# A minibinder for a UspA domain-containing protein

Our target is a UspA domain-containing protein from Caldisericota.

Target sequence: MFKVIILSYDFSKFSEMAIPYVKEFRNFGTEKVILVTALEYEGLSARLVSRSVELSEYKENTIKRLEPVKKEFEEVGLDVGVFVEYGIASEIIVKEAIEEKAGLIIMGALGSGLASNLLGSTVQNVLKISPVPVFIVPAK

Starting binder sequence: SELDKFKKLLQDLYAIVKEFGLNTVIIDFPLEFFKKFSSSGDEEKLQEYIKKFQSEFRIQIKKQ

In silico complex, binder last:
């Protein structure tokens, strides 16, 4: 049913907890997973946003940090795409789901920047705008 | 039928969740996903199946 799925991955323990669920989708007809990581400008000055060399290096380093996760999915027979981009996380996640024609978005319930909500603000925003089902992996 | 495809989808999701011993996963379906069942007249059967499925399998299904 879900041949192409999105995994939103922010290197938090909560996104790591989603990895085993994604691998199990392989047994139910999933063929491809797109790893989507949003890089936020928060904590950086607005001047750094205009410095394309540093932004490009951070993006490339993030892609390298995703390699172990990519290999873990490849080991179970999934095709893996990687999409790392600067911007608002919920918009990047949903845009990539549309562009890749994914049938499902998988997210951890919380993310790396969360302090205040039982369900993260990125998850809440994705739920408001997603044209596809969202699978939310609980925080234990 | 579209209803049969949806039932199969939910059974597959249950099988996935069952592998992890967790009994509560939130799966949020956008409202547009259900529009096809309104036009076929299967809305009542769909809602009945969802209630039964959630009771038996402890998976939370939400509509936006």
């Amino acid at each position: 049913m879900f041949k192409v799925i999105i995994l939103s991955y922010d290197f938090s323990k909560f996104s790591e907890m989603a990895i085993p669920y994604v691998k199990e989708f392989r047994n139910f007809g999933t063929e491809k997973v797109i790893l989507v990581t949003a890089l936020e400008y928060e904590g950086l000055s607005a001047r750094l946003v205009s410095r394309s060399v540093e932004l490009s290096e951070y993006k490339e380093n993030t892609i390298k940090r995703l390699e172990p996760v990519k290999k873990e999915f490849e080991e179970v027979g999934l095709d893996v795409g990687v999409f790392v981009e600067y911007g608002i996380a919920s918009e990047i996640i949903v845009k990539e789901a549309i562009e890749e024609k994914a049938g499902l978005i998988i997210m951890g319930a919380l993310g790396s920047g969360l302090a205040s909500n039982l369900l993260g603000s990125t998850v809440q925003n994705v739920l408001k705008i997603s044209p596809v089902p969202v699978f939310i992996v609980p925080a234990k | 039928s579209e209803l049969d495809k949806f039932k199969k989808l939910l059974q597959d999701l249950y099988a996935i969740v069952k592998e992890f011993g967790l009994n509560t996963v939130i799966i949020d379906f956008p409202l547009e996903f259900f529009k096809k069942f309104s036009s076929s007249g299967d809305e009542e059967k769909l809602q009945e199946y969802i209630k039964k499925f959630q009771s038996e399998f402890r998976i939370q299904i939400k509509k936006q």

Every structure here is computed rather than measured, as is every judgment that an edit strengthens, weakens or preserves binding.

## The first strand and the first helix

Let's begin with D28T, which comes out ahead of the starting design in the prediction. Position 28, on the binder's first strand, touches the target's L127 and makes a backbone hydrogen bond with its V134, both before and after. Threonine suits strands and spares the nearby leucine a charged neighbor, which may explain the gain. This mutant becomes the running best.

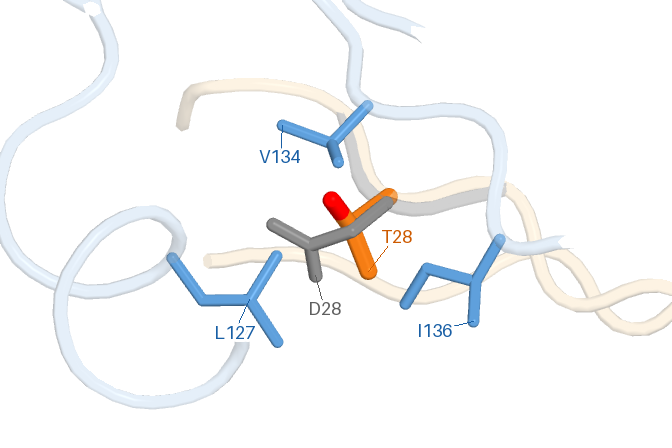
D28T beside the target's L127, V134 and I136, with the old side chain gray, the new one orange and target residues blue. These views use one predicted model apiece and draw its polar contacts as dashes; the text counts only contacts that most of the models share.

Next is I16W, expected to be a much weaker binder. The isoleucine, on the binder's first helix, nestles against the target's E24, F25 and F28. With tryptophan there is no dependable placement of the binder, perhaps because the space is closely fitted to isoleucine.

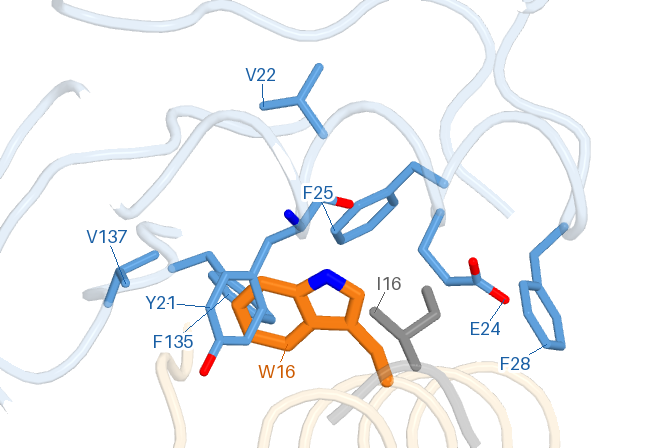
I16W laid onto the earlier design's pose, near the target's E24, F25 and F28.

Now take V25Y, I27E and T28M together: this mutant falls far behind in the prediction. The binder's loop residue V25 touches the target's F135 and P138, its I27 also meets F135, and its T28 lies by the target's L127. Extra bulk or a charge in this greasy stretch could hurt, but the complex becomes uncertain and we cannot blame any one edit.

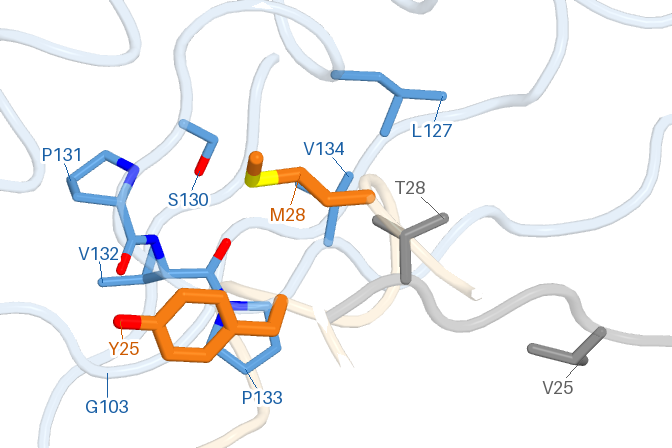
V25Y and T28M laid onto the earlier design's pose, near the target's L127, P133 and V134.

With F20Y, the model finds binding far less likely. The binder's F20, in the first helix, rests against the target's P20, Y21 and E24. Adding just a hydroxyl leaves no trustworthy pose, suggesting that the site is particular about shape or polarity.

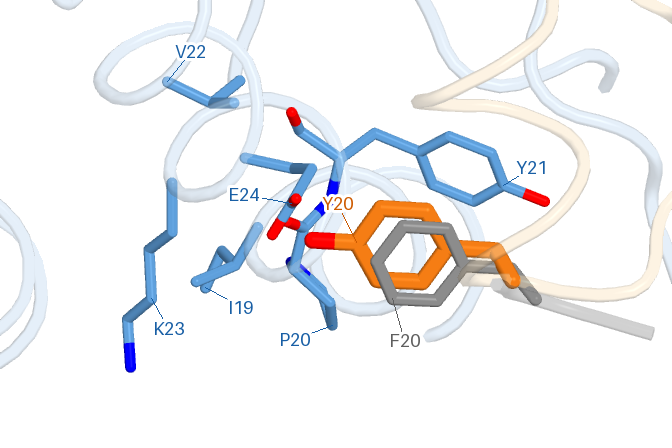
F20Y laid onto the earlier design's pose, beside the target's P20, Y21 and E24.

I16F is expected to bind far more weakly. Its ring replaces the isoleucine that meets the target's F25 and F28, and the binder no longer docks convincingly. Aromatic neighbors evidently do not guarantee a fit for another ring.

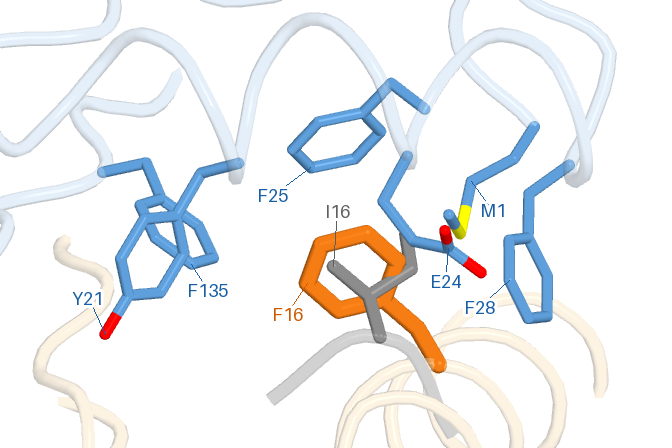
I16F among the target's Y21, E24, F25 and F28.

What about D12N? It lands far behind in the prediction. This first-helix aspartate touches the target's M1 and F28, while the asparagine mutant has no reliable pose. The size hardly changes, so the charge may matter, though the contacts do not show why.

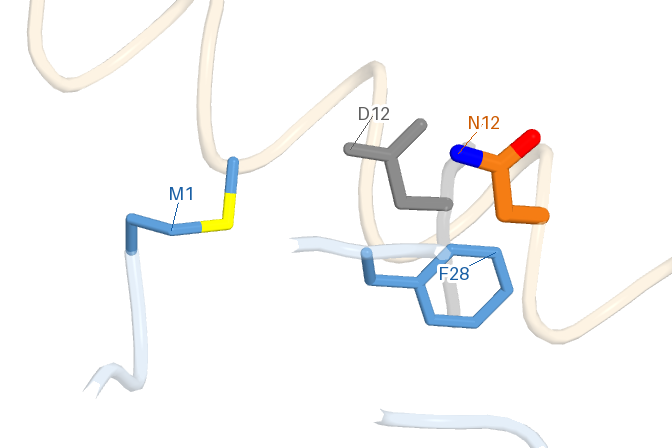
D12N next to the target's M1 and F28.

V17Q makes binding much less likely, by the model. The valine reaches from the first helix to the target's F135. With glutamine the arrangement is unresolved, plausibly because a polar group is a poor partner for this hydrophobic spot.

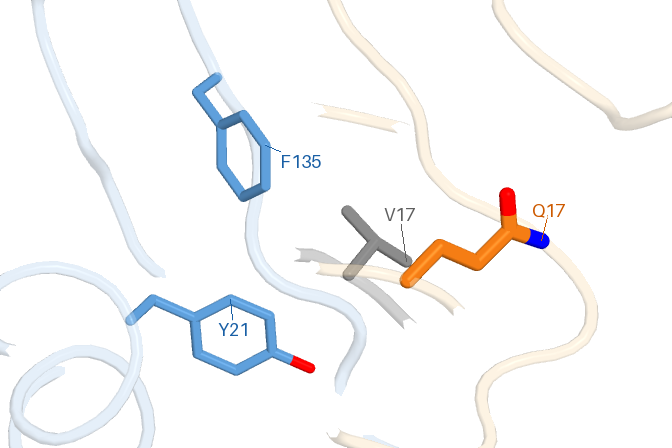
V17Q with the target's Y21 and F135.

## The loop and the helix before it

N23I comes out behind in the prediction. At this position in the binder's loop, asparagine and isoleucine both touch the target's P138 and K140, so the contacts do not explain the drop. Asparagine may simply accommodate the loop's bend better.

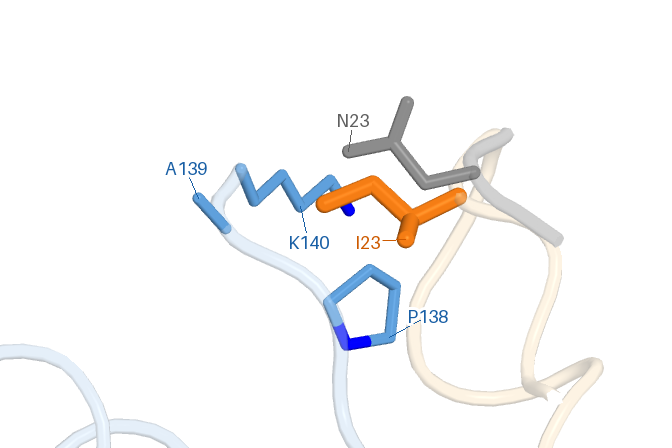
N23I near the target's P138, A139 and K140.

Back on the helix, D12L is expected to be a far weaker binder. Leucine looks like a natural partner for the target's M1 and F28, yet it leaves the binder's position in doubt. Both replacements here remove the negative charge, a hint that it contributes something we cannot see in the contacts.

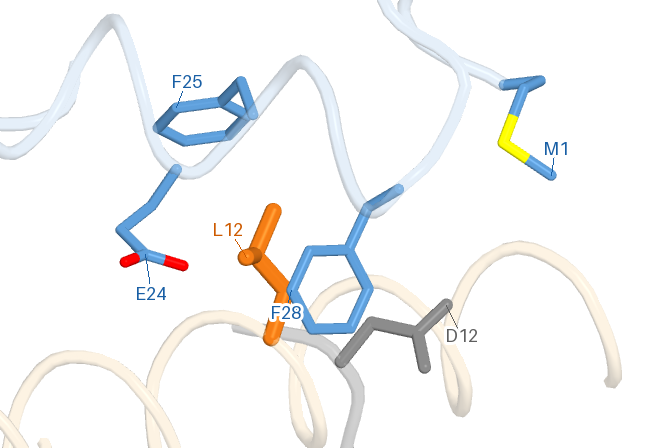
D12L with the target's M1, F25 and F28.

For T24D, the model says binding is more likely. The binder's loop threonine only grazes the target's P138, whereas aspartate settles against it and forms a salt bridge with the target's K140. That charge pairing is a reasonable explanation, and we carry D24 into the running best.

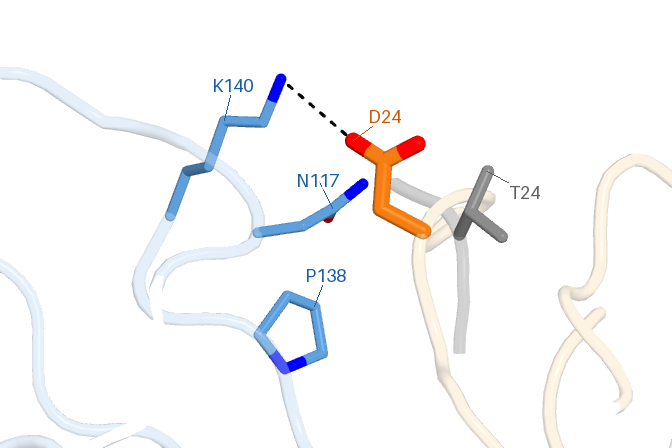
T24D beside the target's N117, P138 and K140.

Pair V17T with F20W, and the mutant is expected to bind much more weakly. Threonine still touches the target's F135, though with a more polar side chain. Tryptophan keeps the target's P20 and Y21 but loses its E24, and the binder's V25 loses touch with Y21. Either edit could be responsible.

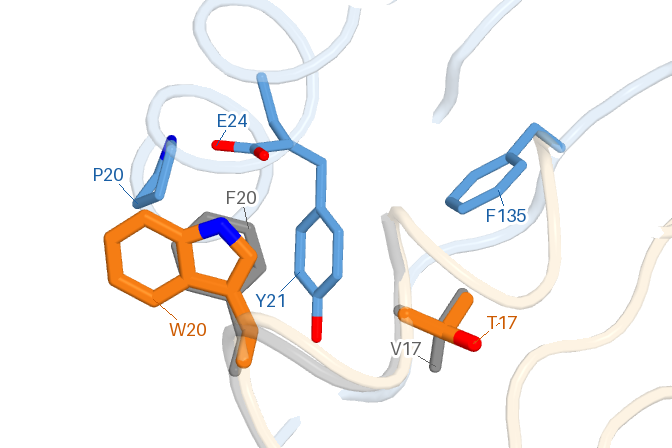
F20W and V17T with the target's P20, Y21, E24 and F135.

I16L ends up far behind in the prediction. Leucine keeps the target's E24 and F28 but trades its F25 for Y21, and the binder's D12 loses the target's M1. These side chains are isomers, so alongside the aromatic edits this points to isoleucine's particular shape, beyond size alone.

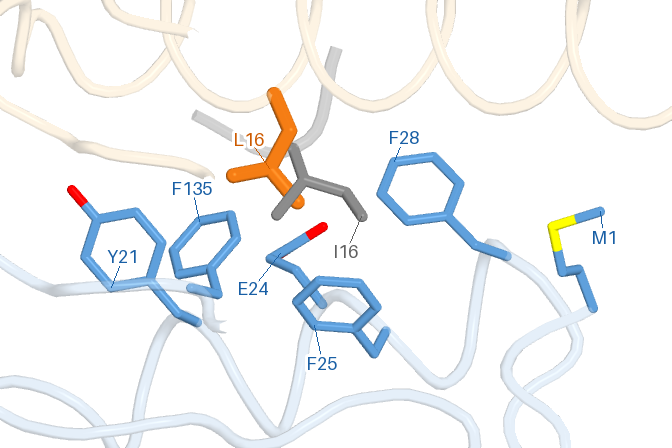
I16L among the target's Y21, E24, F25 and F28.

## The strands and the helical face

By the model, P30Y is far less likely to bind. The proline on the binder's first strand lies along the target's P131, V132 and P133. Tyrosine gives no credible pose, perhaps because it both adds bulk and releases proline's restraint on the backbone.

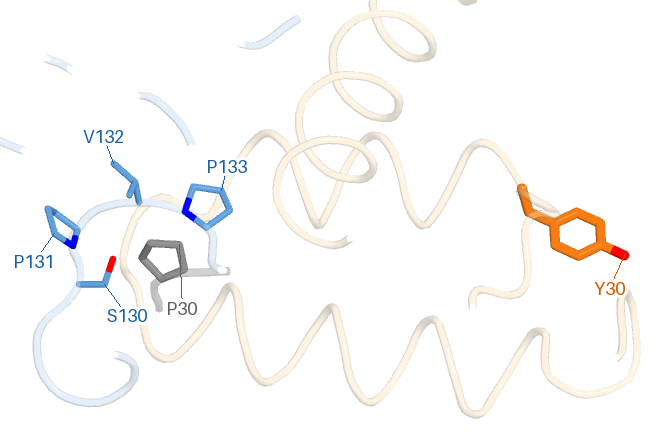
P30Y laid onto the earlier design's pose, by the target's P131, V132 and P133.

The mutant combining L13M, D24A and F29Y is expected to be a much weaker binder. Beforehand, the binder's helical L13 touches the target's F25 and F135, its D24 pairs with the target's K140, and its strand residue F29 covers the target's P133. Alanine cannot form that salt bridge, but the new complex is too uncertain to apportion the damage.

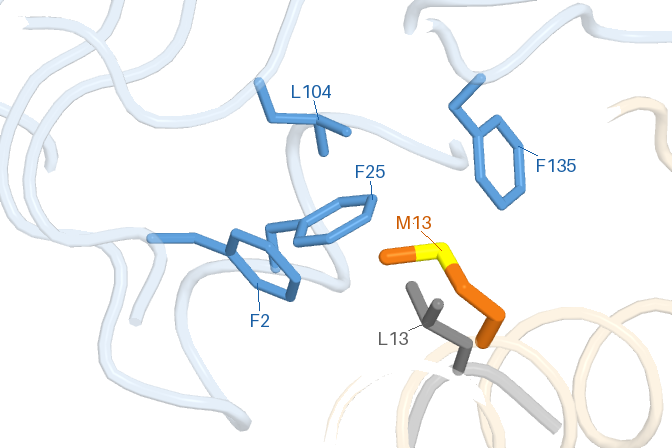
L13M among the target's F2, F25, L104 and F135.

E19K with K63E comes out ahead in the prediction. On the first helix, glutamate sits against the target's E24, a like charge, while lysine keeps the contact and makes a salt bridge. The binder's N23 also gains a hydrogen bond to the target's Y21. Loop position 63 has no lasting contact with the target either way. The new charge pair is a tempting explanation, but neither edit is tested alone, and both join the running best.

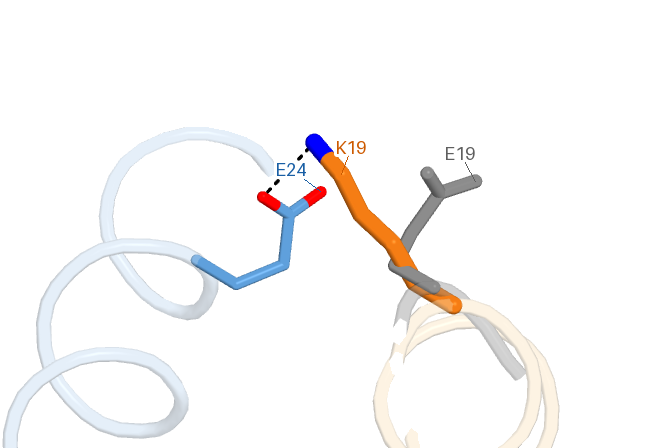
E19K beside the target's E24.

Together, I27V, F34I and K62H give a mutant expected to be a stronger binder. Valine keeps the contact with the target's F135, and position 34, in the second helix, stays clear of steady contact. On the second strand, histidine touches the target's L127 as lysine does, and adds a hydrogen bond to its backbone. Elsewhere, the binder's L13 gains the target's F2, its T28 adds a hydrogen bond to the target's V134 backbone, and its P30 loses the target's P133. The added hydrogen bonds may help, though the credit belongs to the set, which becomes the running best.

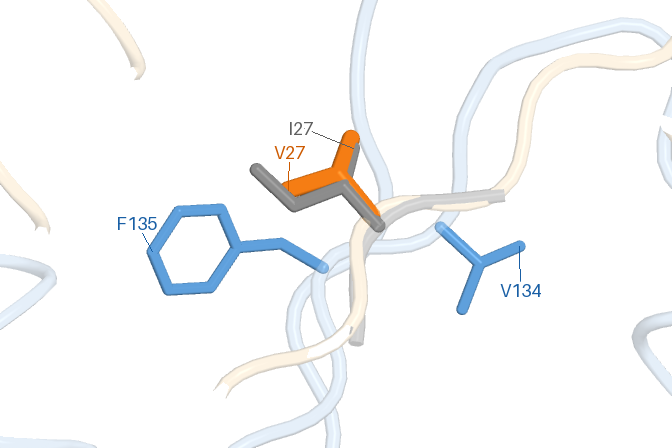
I27V next to the target's V134 and F135.

F20I with F29Y drops far behind in the prediction. Isoleucine keeps the target's P20 and Y21 but loses its E24, as tryptophan does, while tyrosine still touches the target's P133. Losing phenylalanine's fit at binder position 20 would agree with the earlier mutants, but F29Y may contribute too.

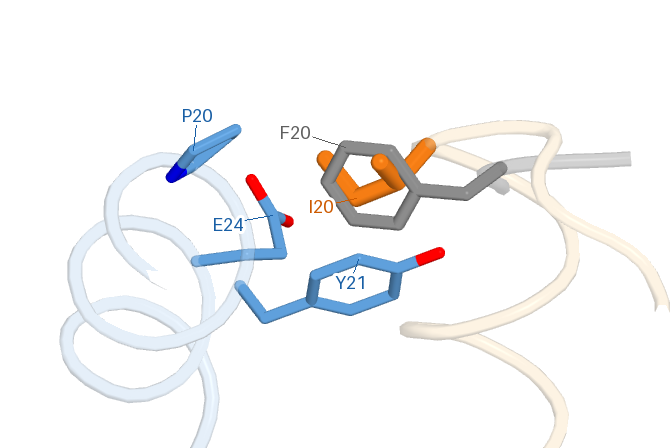
F20I with the target's P20, Y21 and E24.

## The whole interface

The overall best carries E19K, T24D, I27V, D28T, F34I, K62H and K63E. It comes out far ahead of the starting design in the prediction, with a confidently modelled interface.

Final binder sequence: SELDKFKKLLQDLYAIVKKFGLNDVIVTFPLEFIKKFSSSGDEEKLQEYIKKFQSEFRIQIHEQ

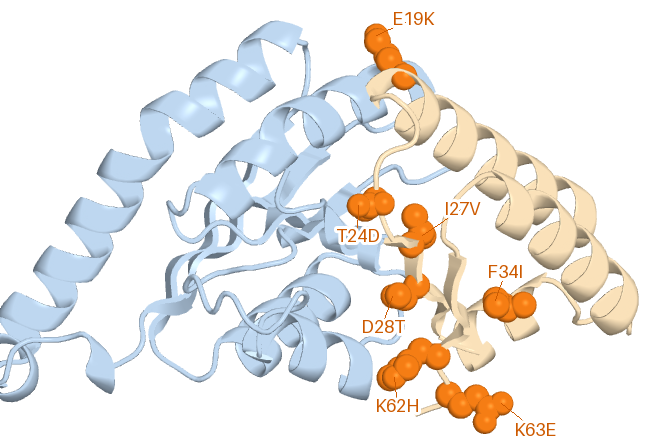
The final complex, with the target pale blue, the binder pale orange and side chains that differ from the start as orange spheres.

So what does this target want? The predictions favor a closely fitted hydrophobic helix face, with the binder's L9, L13, I16 and V17 covering the target's F2, F25, F28 and F135, and the binder's F20 against the target's P20, Y21 and E24. Isoleucine at 16, valine at 17, phenylalanine at 20 and aspartate at 12 are each preferred over the single replacements tried.

They also favor a strand whose backbone pairs with the target's I136 and V134 through binder positions 26 and 28. The best design has a small hydrophobic residue at 27, threonine at 28 and proline at 30, with its F29 and F33 over the target's P133.

Around the edges, the predictions favor polar partners: asparagine at binder position 23 and aspartate at 24, although the salt bridge to the target's K140 is not seen in the final model. Lysine at 19, facing the target's E24, and histidine at 62, bonding to the target's L127 backbone, are supported only in combination with other edits.

What the predictions discourage is a large ring at binder position 16 or 30, a polar side chain at 17, and removing the charge at 12. Even swaps as gentle as I16L and F20Y are computed to cost a great deal.